Student: The target is an SMI1/KNR4 family protein from Streptomyces, or possibly one domain of it: MTVADERLDAEWLRGWCEQVGAALAKLMESFQARFGFEPGSNVVVQASEASHQATVVLVELTPIPSDLTTMYWVIDEVCLPNVENGYFVHPASLVADHFREYGAIQIDGEEPALVFASDGGGHLFALAGSGRVWRSTTASWFDQFDLAAASLQEFFEGLSRQISGQL

The starting minibinder is: MKIARIKPPYINENGLLVALVNVETDSGLPVFLKAEIDESGKVKATITVYSRSKKVDKEELKKALEKVIELMKELLEKQ

Computed backbone of the complex, before any changes:
């Protein structure tokens, strides 16, 4: 069965980046014709030496879920302003800045979670030490978070479905 | 300034009418305005700015805010 492994696999994520990169190229190619305006920047940015250094800084600042470390060895960031309500997977430097400002997210019955993504509707996405992904119910960092995905891989599969739905 | 998305308002799974517009400024700053309208006609509005930098050009932000409000008015008038 192709059920996602709870632990994020770097090779799976590299495949995701290739698949999504192709889908985004197709979306961008036809965007003006379909929607009548120029698109924003819809891109998966591959990790670089600089982004890896930012991840080292983050890990030294606070313990992070192992899946987030795996993610940042493959991806710098994801920017999807034109997919549904907009989705953004944050670079490690931004995650570190947010942690310095707000700390970890406290969720009842859960290990502390680190905000790593957001959307254009004001929702924040946090990855818990358990590997679960939580989504804020408001734009506030201090309100309730609801379970959004059982794993980081399931979260990325959700992004793939949103992107494919725009084709 | 780019208009990144205009789609028709829709009813979400909670029964709220959702309208969302967004722009991307010349410097690449995404700015979103979301309106959620319940059955009684109460409105909640959320503005989201995705800044990777702590410093945002105030004039660019002002223009983006004016534009998303204009787009929201146009979107809602089509209802």
């Amino acid at each position: 069965m192709t059920v996602a492994d709870e632990r994020l696999d770097a090779e799976w994520l590299r495949g995701w980046c290739e698949q999504v990169g192709a889908a985004l190229a197709k979306l961008m190619e036809s965007f003006q014709a379909r929607f009548g305006f120029e698109p924003g920047s819809n891109v998966v940015v591959q990790a670089s030496e600089a982004s890896h250094q930012a991840t080292v800084v983050l890990v030294e600042l606070t313990p992070i879920p192992s899946d987030l470390t795996t993610m940042y060895w493959v991806i710098d960031e994801v920017c999807l302003p034109n997919v549904e309500n907009g989705y953004f997977v944050h670079p490690a430097s931004l995650v570190a800045d947010h942690f310095r400002e707000y700390g970890a997210i406290q969720i009842d019955g859960e290990e502390p979670a680190l905000v790593f993504a957001s959307d254009g509707g004001g929702h924040l996405f946090a990855l818990a030490g358990s590997g679960r992904v939580w989504r804020s119910t408001t734009a506030s960092w201090f309100d309730q978070f609801d379970l959004a995905a059982a794993s980081l891989q399931e979260f990325f599969e959700g992004l793939s479905r949103q992107i494919s739905g725009q084709l | 300034m780019k208009i990144a998305r205009i789609k028709p308002p829709y009813i979400n799974e909670n029964g709220l009418l959702v309208a969302l517009v967004n722009v991307e400024t010349d410097s690449g700053l995404p700015v979103f305005l979301k309106a959620e309208i319940d059955e009684s006609g109460k409105v909640k509005a959320t503005i989201t700015v995705y800044s990777r930098s702590k410093k945002v050009d105030k004039e660019e932000l002002k223009k983006a805010l004016e534009k998303v409000i204009e787009l929201m008015k146009e979107l809602l008038e089509k209802q």

Tutor: All structures and binding effects here are computed predictions, not experimental measurements.

Student: The first trial combines the binder replacements I6→V, K44→D and Y50→L. Should I worry about binding?

Tutor: Yes, it is predicted to be far worse than for the starting design, our reference. No reliable bound arrangement emerges. I6 and K44 only graze the target, whereas Y50, on the binder's fifth strand, rests against target F88, H90 and L94. Losing that ring is a plausible cause, though it is not tested alone.

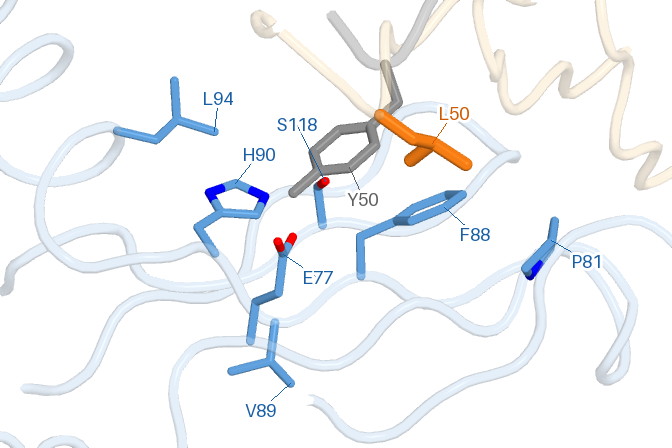
Y50→L overlaid on the reference pose near target F88, H90 and L94, with the old side chain gray, the new one orange and target residues blue. These views use one predicted model apiece and draw its polar contacts as dashes; a bond that most other predictions lack is treated as absent in the text.

Student: Would R5→E, L20→I and N22→H be worth keeping together?

Tutor: No, predicted binding declines. On the first strand, R5 hydrogen-bonds to the backbone of target E84, while E5 lies against target F37 instead. I20 still meets target N85, and H22 settles against target P81. Binder K7 loses its salt bridge to target E84, and binder Y10 and T48 lose hydrogen bonds to target N85 and G120, so the cost may be spread out.

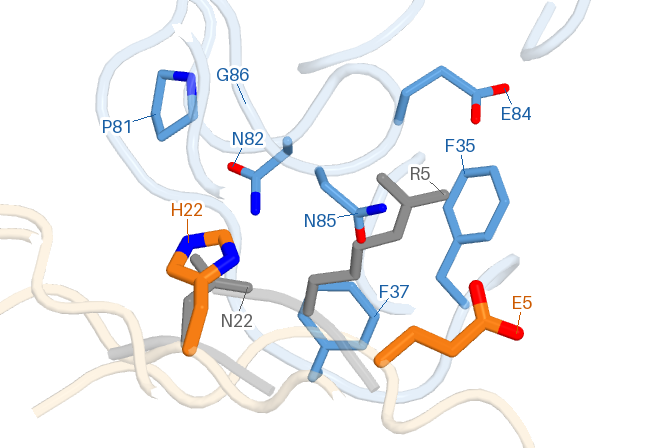
R5→E and N22→H with target F37, P81, N82 and E84.

Student: Should I expect A19→L to boost binding?

Tutor: No, expect a large decline, with no dependable pose. A19, on the third strand, has no lasting target contact, so contacts do not explain this. Perhaps the larger leucine crowds the binder's own fold.

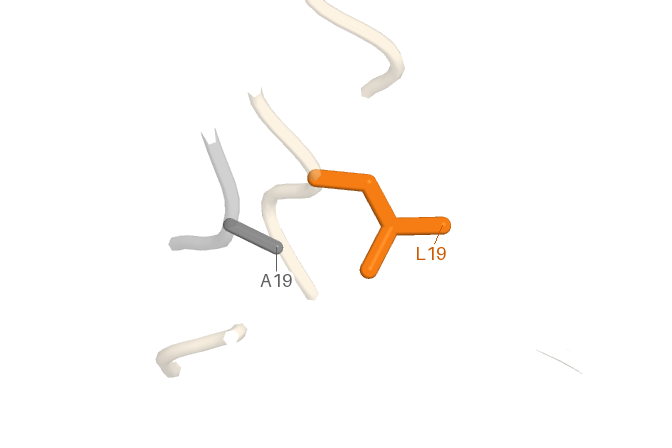
A19→L, with no target residue close enough to be drawn.

Student: Can K34→L be regarded as beneficial?

Tutor: No, it is predicted to be detrimental. K34, on the fourth strand, lies along target G121 and hydrogen-bonds to its backbone. Leucine has no side-chain donor and hardly reaches that glycine. Binder K7 and N22 gain hydrogen bonds to target N85 and P81 while Y10 loses its own, but the rearrangement apparently does not compensate.

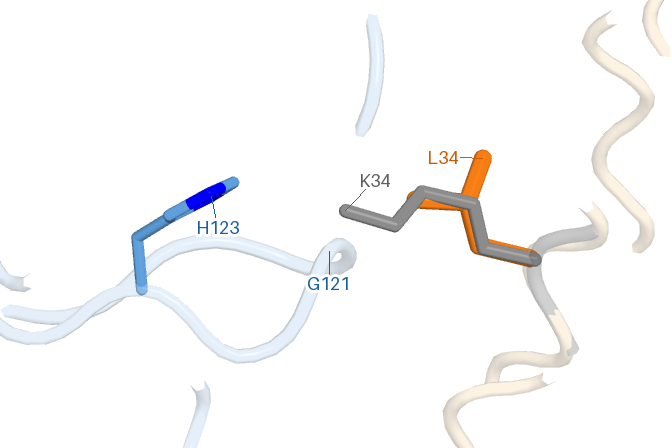
K34→L beside target G121 and H123.

Student: Does K34→H bring stronger binding than the reference?

Tutor: No, modelled binding weakens sharply, and the binder has no settled placement. Histidine can donate a hydrogen bond, but it is shorter and stiffer than lysine. Together with the leucine result, this suggests that meeting the backbone of target G121 takes reach as well as a donor.

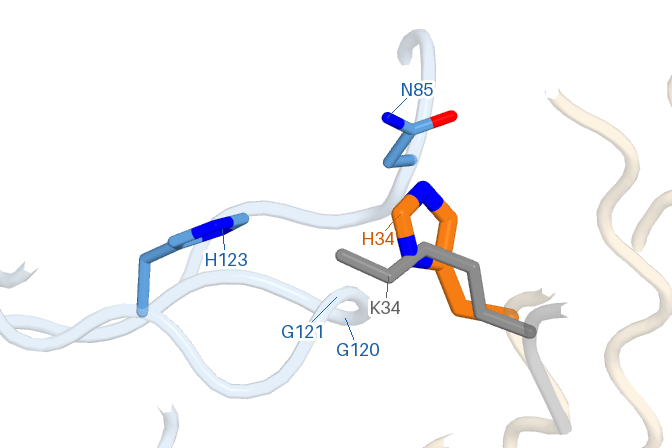
K34→H near target N85, G120, G121 and H123.

Student: I'm worried N22→E might wreck binding. Should I be?

Tutor: Yes, the prediction is far worse, without a credible complex. N22, on the third strand, only brushes target P81 and N82, so lost contacts explain little. A longer, charged side chain may fit poorly so close to that target loop.

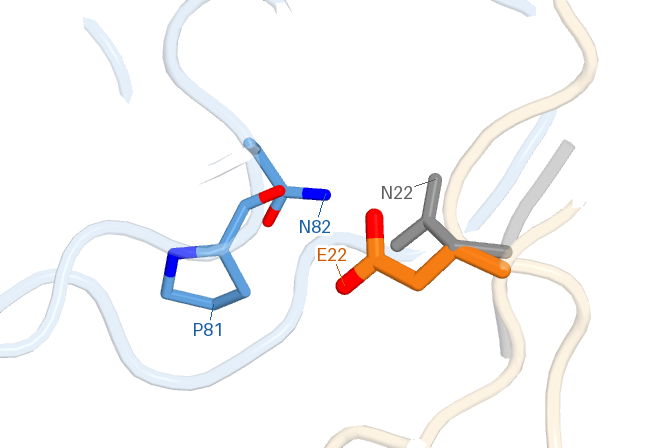
N22→E next to target P81 and N82.

Student: If R5→E, E24→L and P30→K were adopted, would they be worth keeping?

Tutor: No, computed binding falls steeply, and the pose becomes uncertain. Besides R5's bond to target E84, this changes E24, which lies against target G40 and hydrogen-bonds to the backbone of S41, and P30, which touches target F88. Leucine cannot accept that bond, but any of these replacements could contribute.

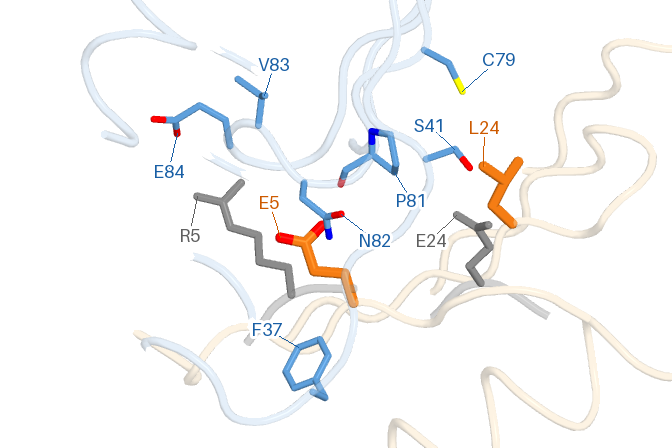
R5→E and E24→L near target F37, S41, N82 and E84.

Student: Should I expect a boost from R5→F, N22→K and Y50→L?

Tutor: No, a large decline is predicted, with no trustworthy pose. Phenylalanine cannot make R5's hydrogen bond, lysine lengthens the side chain beside target P81, and leucine again removes the ring facing target F88, H90 and L94. Their separate effects are unknown.

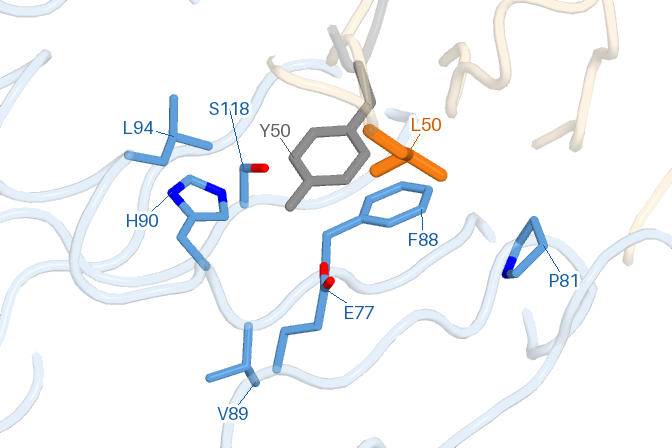
Y50→L overlaid on the reference pose near target F88, H90 and L94.

Student: Is R5→M alone beneficial for engaging the target?

Tutor: No, it is strongly detrimental in the prediction, which finds no convincing complex. Methionine is long and flexible like arginine, but cannot donate the hydrogen bond to the backbone of target E84. This suggests that polar character matters at binder position 5.

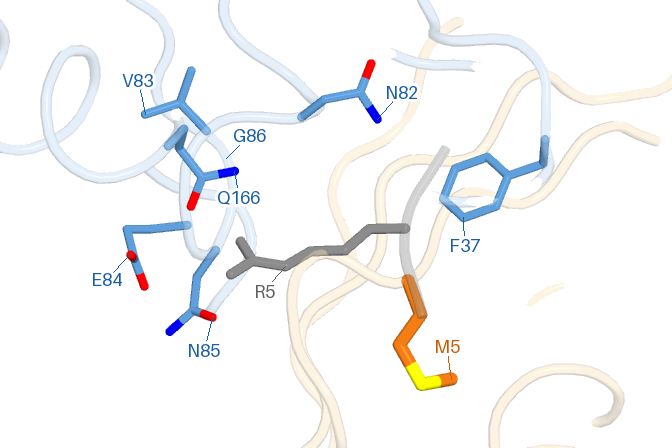
R5→M overlaid on the reference pose near target F37, N82 and E84.

Student: Do N22→Q, E24→I and F32→Y strengthen binding?

Tutor: No, predicted binding is much weaker, and the placement is unresolved. Isoleucine removes the carboxylate facing target S41, and glutamine adds length near target P81. Tyrosine adds a hydroxyl where F32, on the fourth strand, sits against target G86, F88 and G120. None can be singled out.

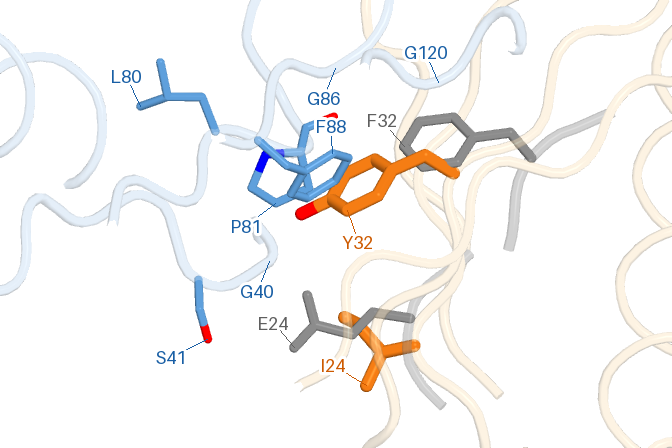
F32→Y and E24→I overlaid on the reference pose near target G40, S41, G86, F88 and G120.

Student: Should I worry about A4→S, L16→K and E39→S?

Tutor: Yes, binding is predicted to worsen. S4 keeps alanine's backbone hydrogen bond to target N82, and binder positions 16 and 39 make no persistent target contact before or after. Binder Y50 and S53 even gain hydrogen bonds to target E77 and D97. The contacts leave this decline unexplained.

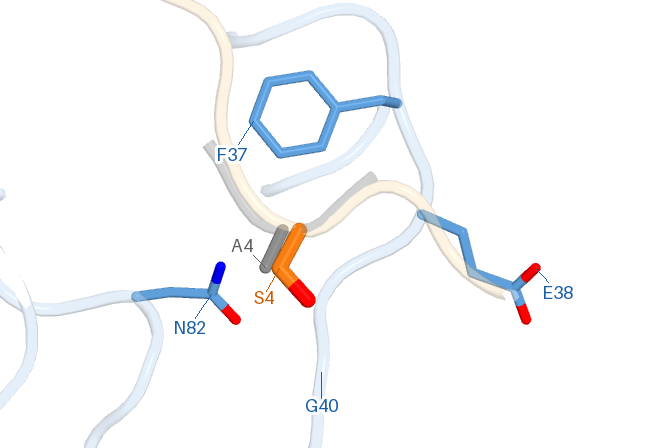
A4→S near target F37, E38, G40 and N82.

Student: Would F32→L be worth adopting?

Tutor: No, predicted binding drops greatly, leaving no well-defined pose. Glycines have no side chain, so a flat ring can lie close to target G86 and G120 while also meeting F88. Leucine is hydrophobic too, but smaller and branched, and probably covers this patch poorly.

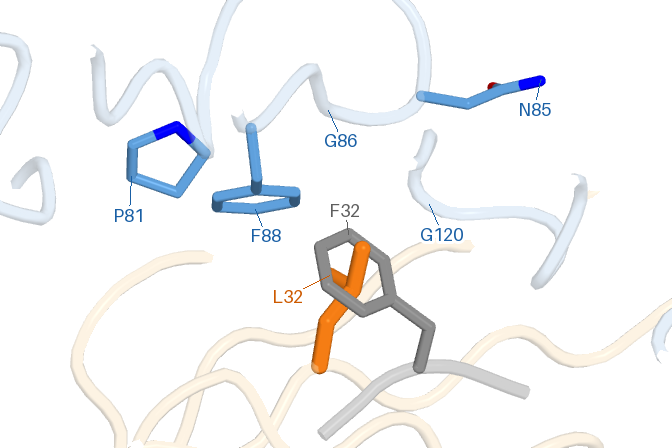
F32→L facing target P81, G86, F88 and G120.

Student: Should I expect I3→Y, T48→G and Y50→V to help?

Tutor: No, expect much poorer binding, with no secure placement. I3 only skims target F37 and E38, and tyrosine adds bulk there. On the fifth strand, glycine removes the threonine side chain from a position that hydrogen-bonds to the backbone of target G120 and G122, while valine removes Y50's ring. The blame cannot be divided.

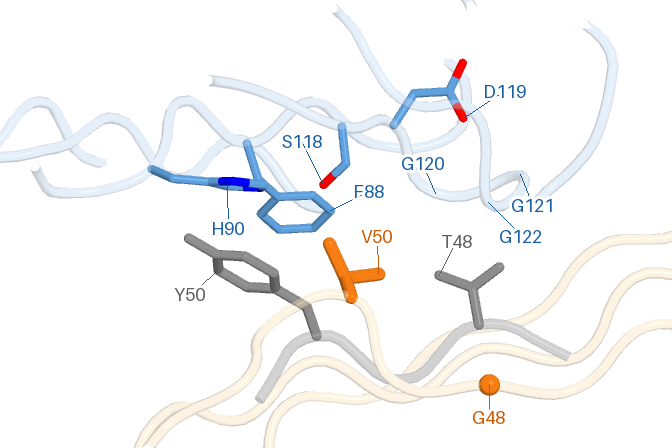
Y50→V and T48→G near target F88, H90, G120 and G122.

Student: Can P30→H be regarded as beneficial?

Tutor: Yes, it is predicted to help, and it becomes the reference. Proline, on the fourth strand, touches target F88, whereas histidine lies against both F88 and P81. Its flat ring plausibly fills this spot better, and removing proline may also relax the strand. Binder E24 now nestles against target S41, and binder R52 adds contact with target P91 and a salt bridge to D76.

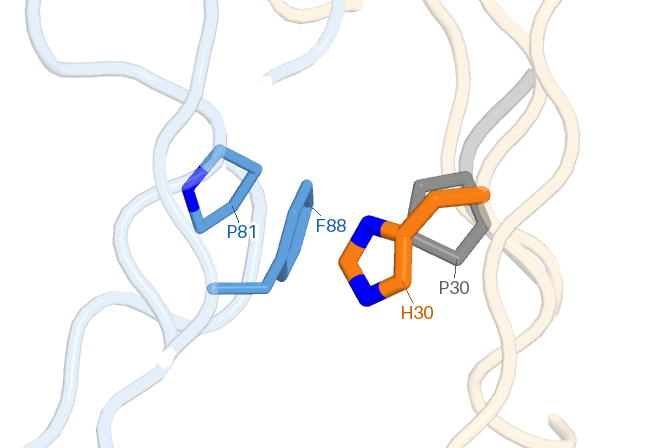
P30→H beside target P81 and F88.

Student: Do R5→E, Y10→K and S51→K bring stronger binding than this reference?

Tutor: Yes, stronger binding is predicted, and all three carry forward. In the H30 design, R5 only grazes target F37, whereas E5 rests on it and hydrogen-bonds to target N82. K10 gives up tyrosine's faint contact with target N85, and K51, like serine, scarcely meets target L94. Binder K2 and K7 gain hydrogen bonds to the backbone of target P39 and E84, and binder Y50 gains one to target E77.

Student: So is E5 responsible?

Tutor: It is not isolated, and it also appears in two losing combinations. The extra lysines might suit this acidic target surface, so the credit stays with the group.

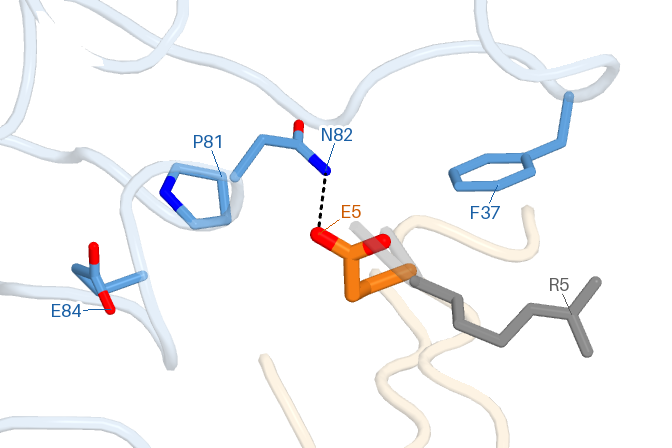
R5→E near target F37, P81, N82 and E84.

Student: Might E5→V, L20→F and F32→Y wreck binding?

Tutor: They are predicted to worsen it. F20 reaches target G120 as well as N85, and Y32 keeps its ring contacts while hydrogen-bonding to the backbone of target P81. However, V5 touches target F37 without bonding to N82, binder K2 lets go of target P39 and G40, and binder A4 loses its bond to target N82. A loosened first strand may outweigh the gains.

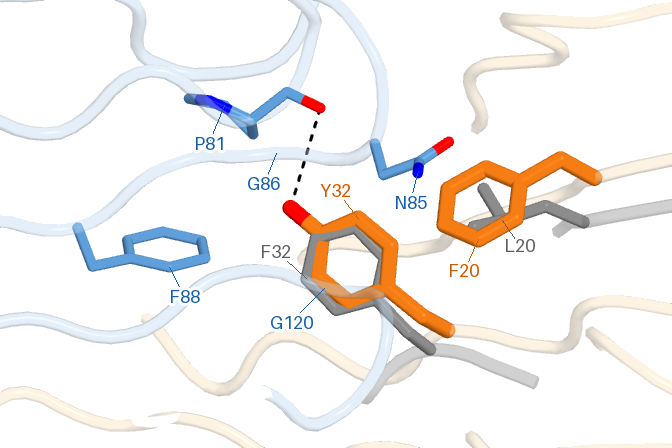
F32→Y and L20→F near target P81, N85, G86, F88 and G120.

Student: If I3→S were adopted, would it be worth keeping?

Tutor: Yes, predicted binding improves, making this the reference. Isoleucine merely brushes target F37 and E38, while serine hydrogen-bonds to the backbone of target E38 and G40. A small hydroxyl side chain seems to suit that loop's exposed backbone. Binder K7 gains a bond to the backbone of target P81, and binder K10 forms a salt bridge with target E84, although binder K2, A4 and T48 lose hydrogen bonds.

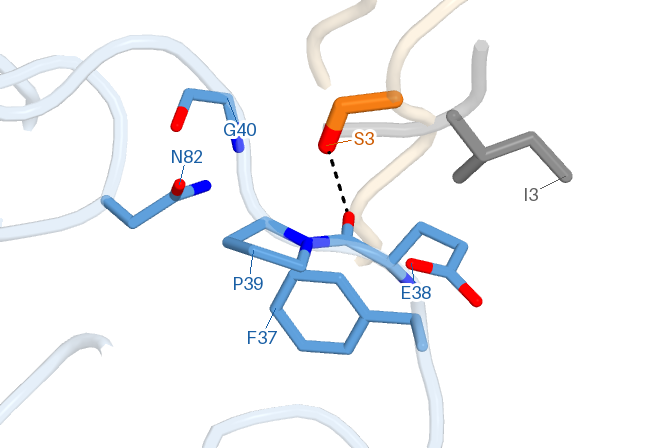
I3→S beside target F37, E38, P39 and G40.

Student: Should I expect L20→I to boost binding?

Tutor: No, expect essentially no change, so L20 stays. Both side chains rest against target N85 from the third strand, and their similar size and hydrophobicity probably make them interchangeable here.

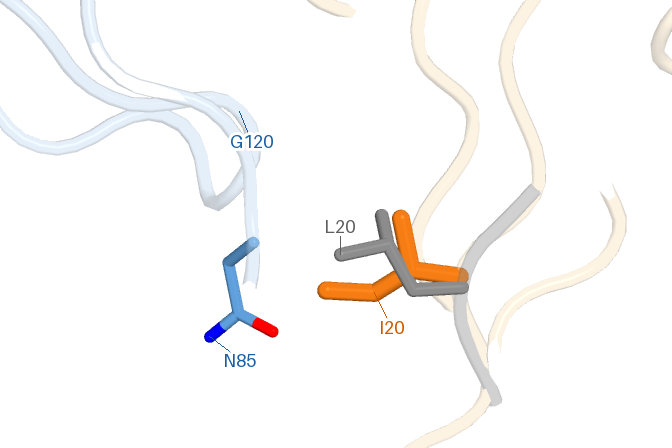
L20→I near target N85 and G120.

Student: Which design is best overall?

Tutor: The one carrying I3→S, R5→E, Y10→K, P30→H and S51→K. Its interface is confidently modelled, and it is predicted to bind far better than the start: MKSAEIKPPKINENGLLVALVNVETDSGLHVFLKAEIDESGKVKATITVYKRSKKVDKEELKKALEKVIELMKELLEKQ

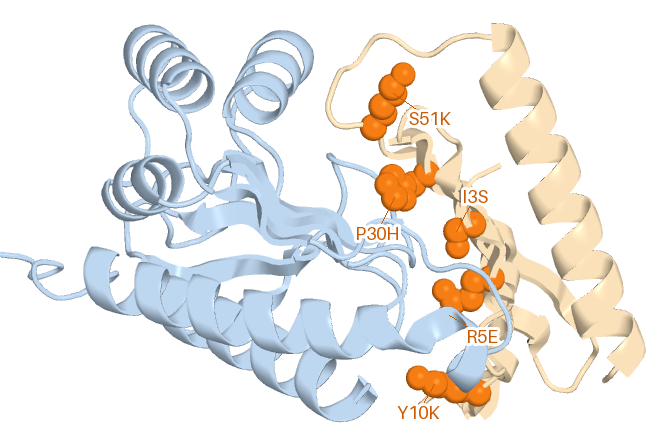
The final complex, with the target pale blue, the binder pale orange and side chains that differ from the start as orange spheres.

Student: What does this target want from a binder?

Tutor: The predictions favor rings around target F88: histidine at binder position 30, phenylalanine at 32 and, on evidence from combined replacements only, tyrosine at 50. They favor polar partners for exposed target backbone, with binder S3 at target E38 and G40, binder E24 at target S41, and binder K34 at target G121. Binder E5 supplies a hydrogen bond to target N82, and position 20 accepts leucine or isoleucine.

Positive side chains meet the target's acids in the final model, with binder K10 at target E84, R52 at D76 and E77, and K54 at E101, although none is tested alone. The predictions argue against leucine at binder position 32, shorter substitutes for K34, methionine at 5, glutamate at 22, and leucine at 19, even though that position makes no steady contact with the target.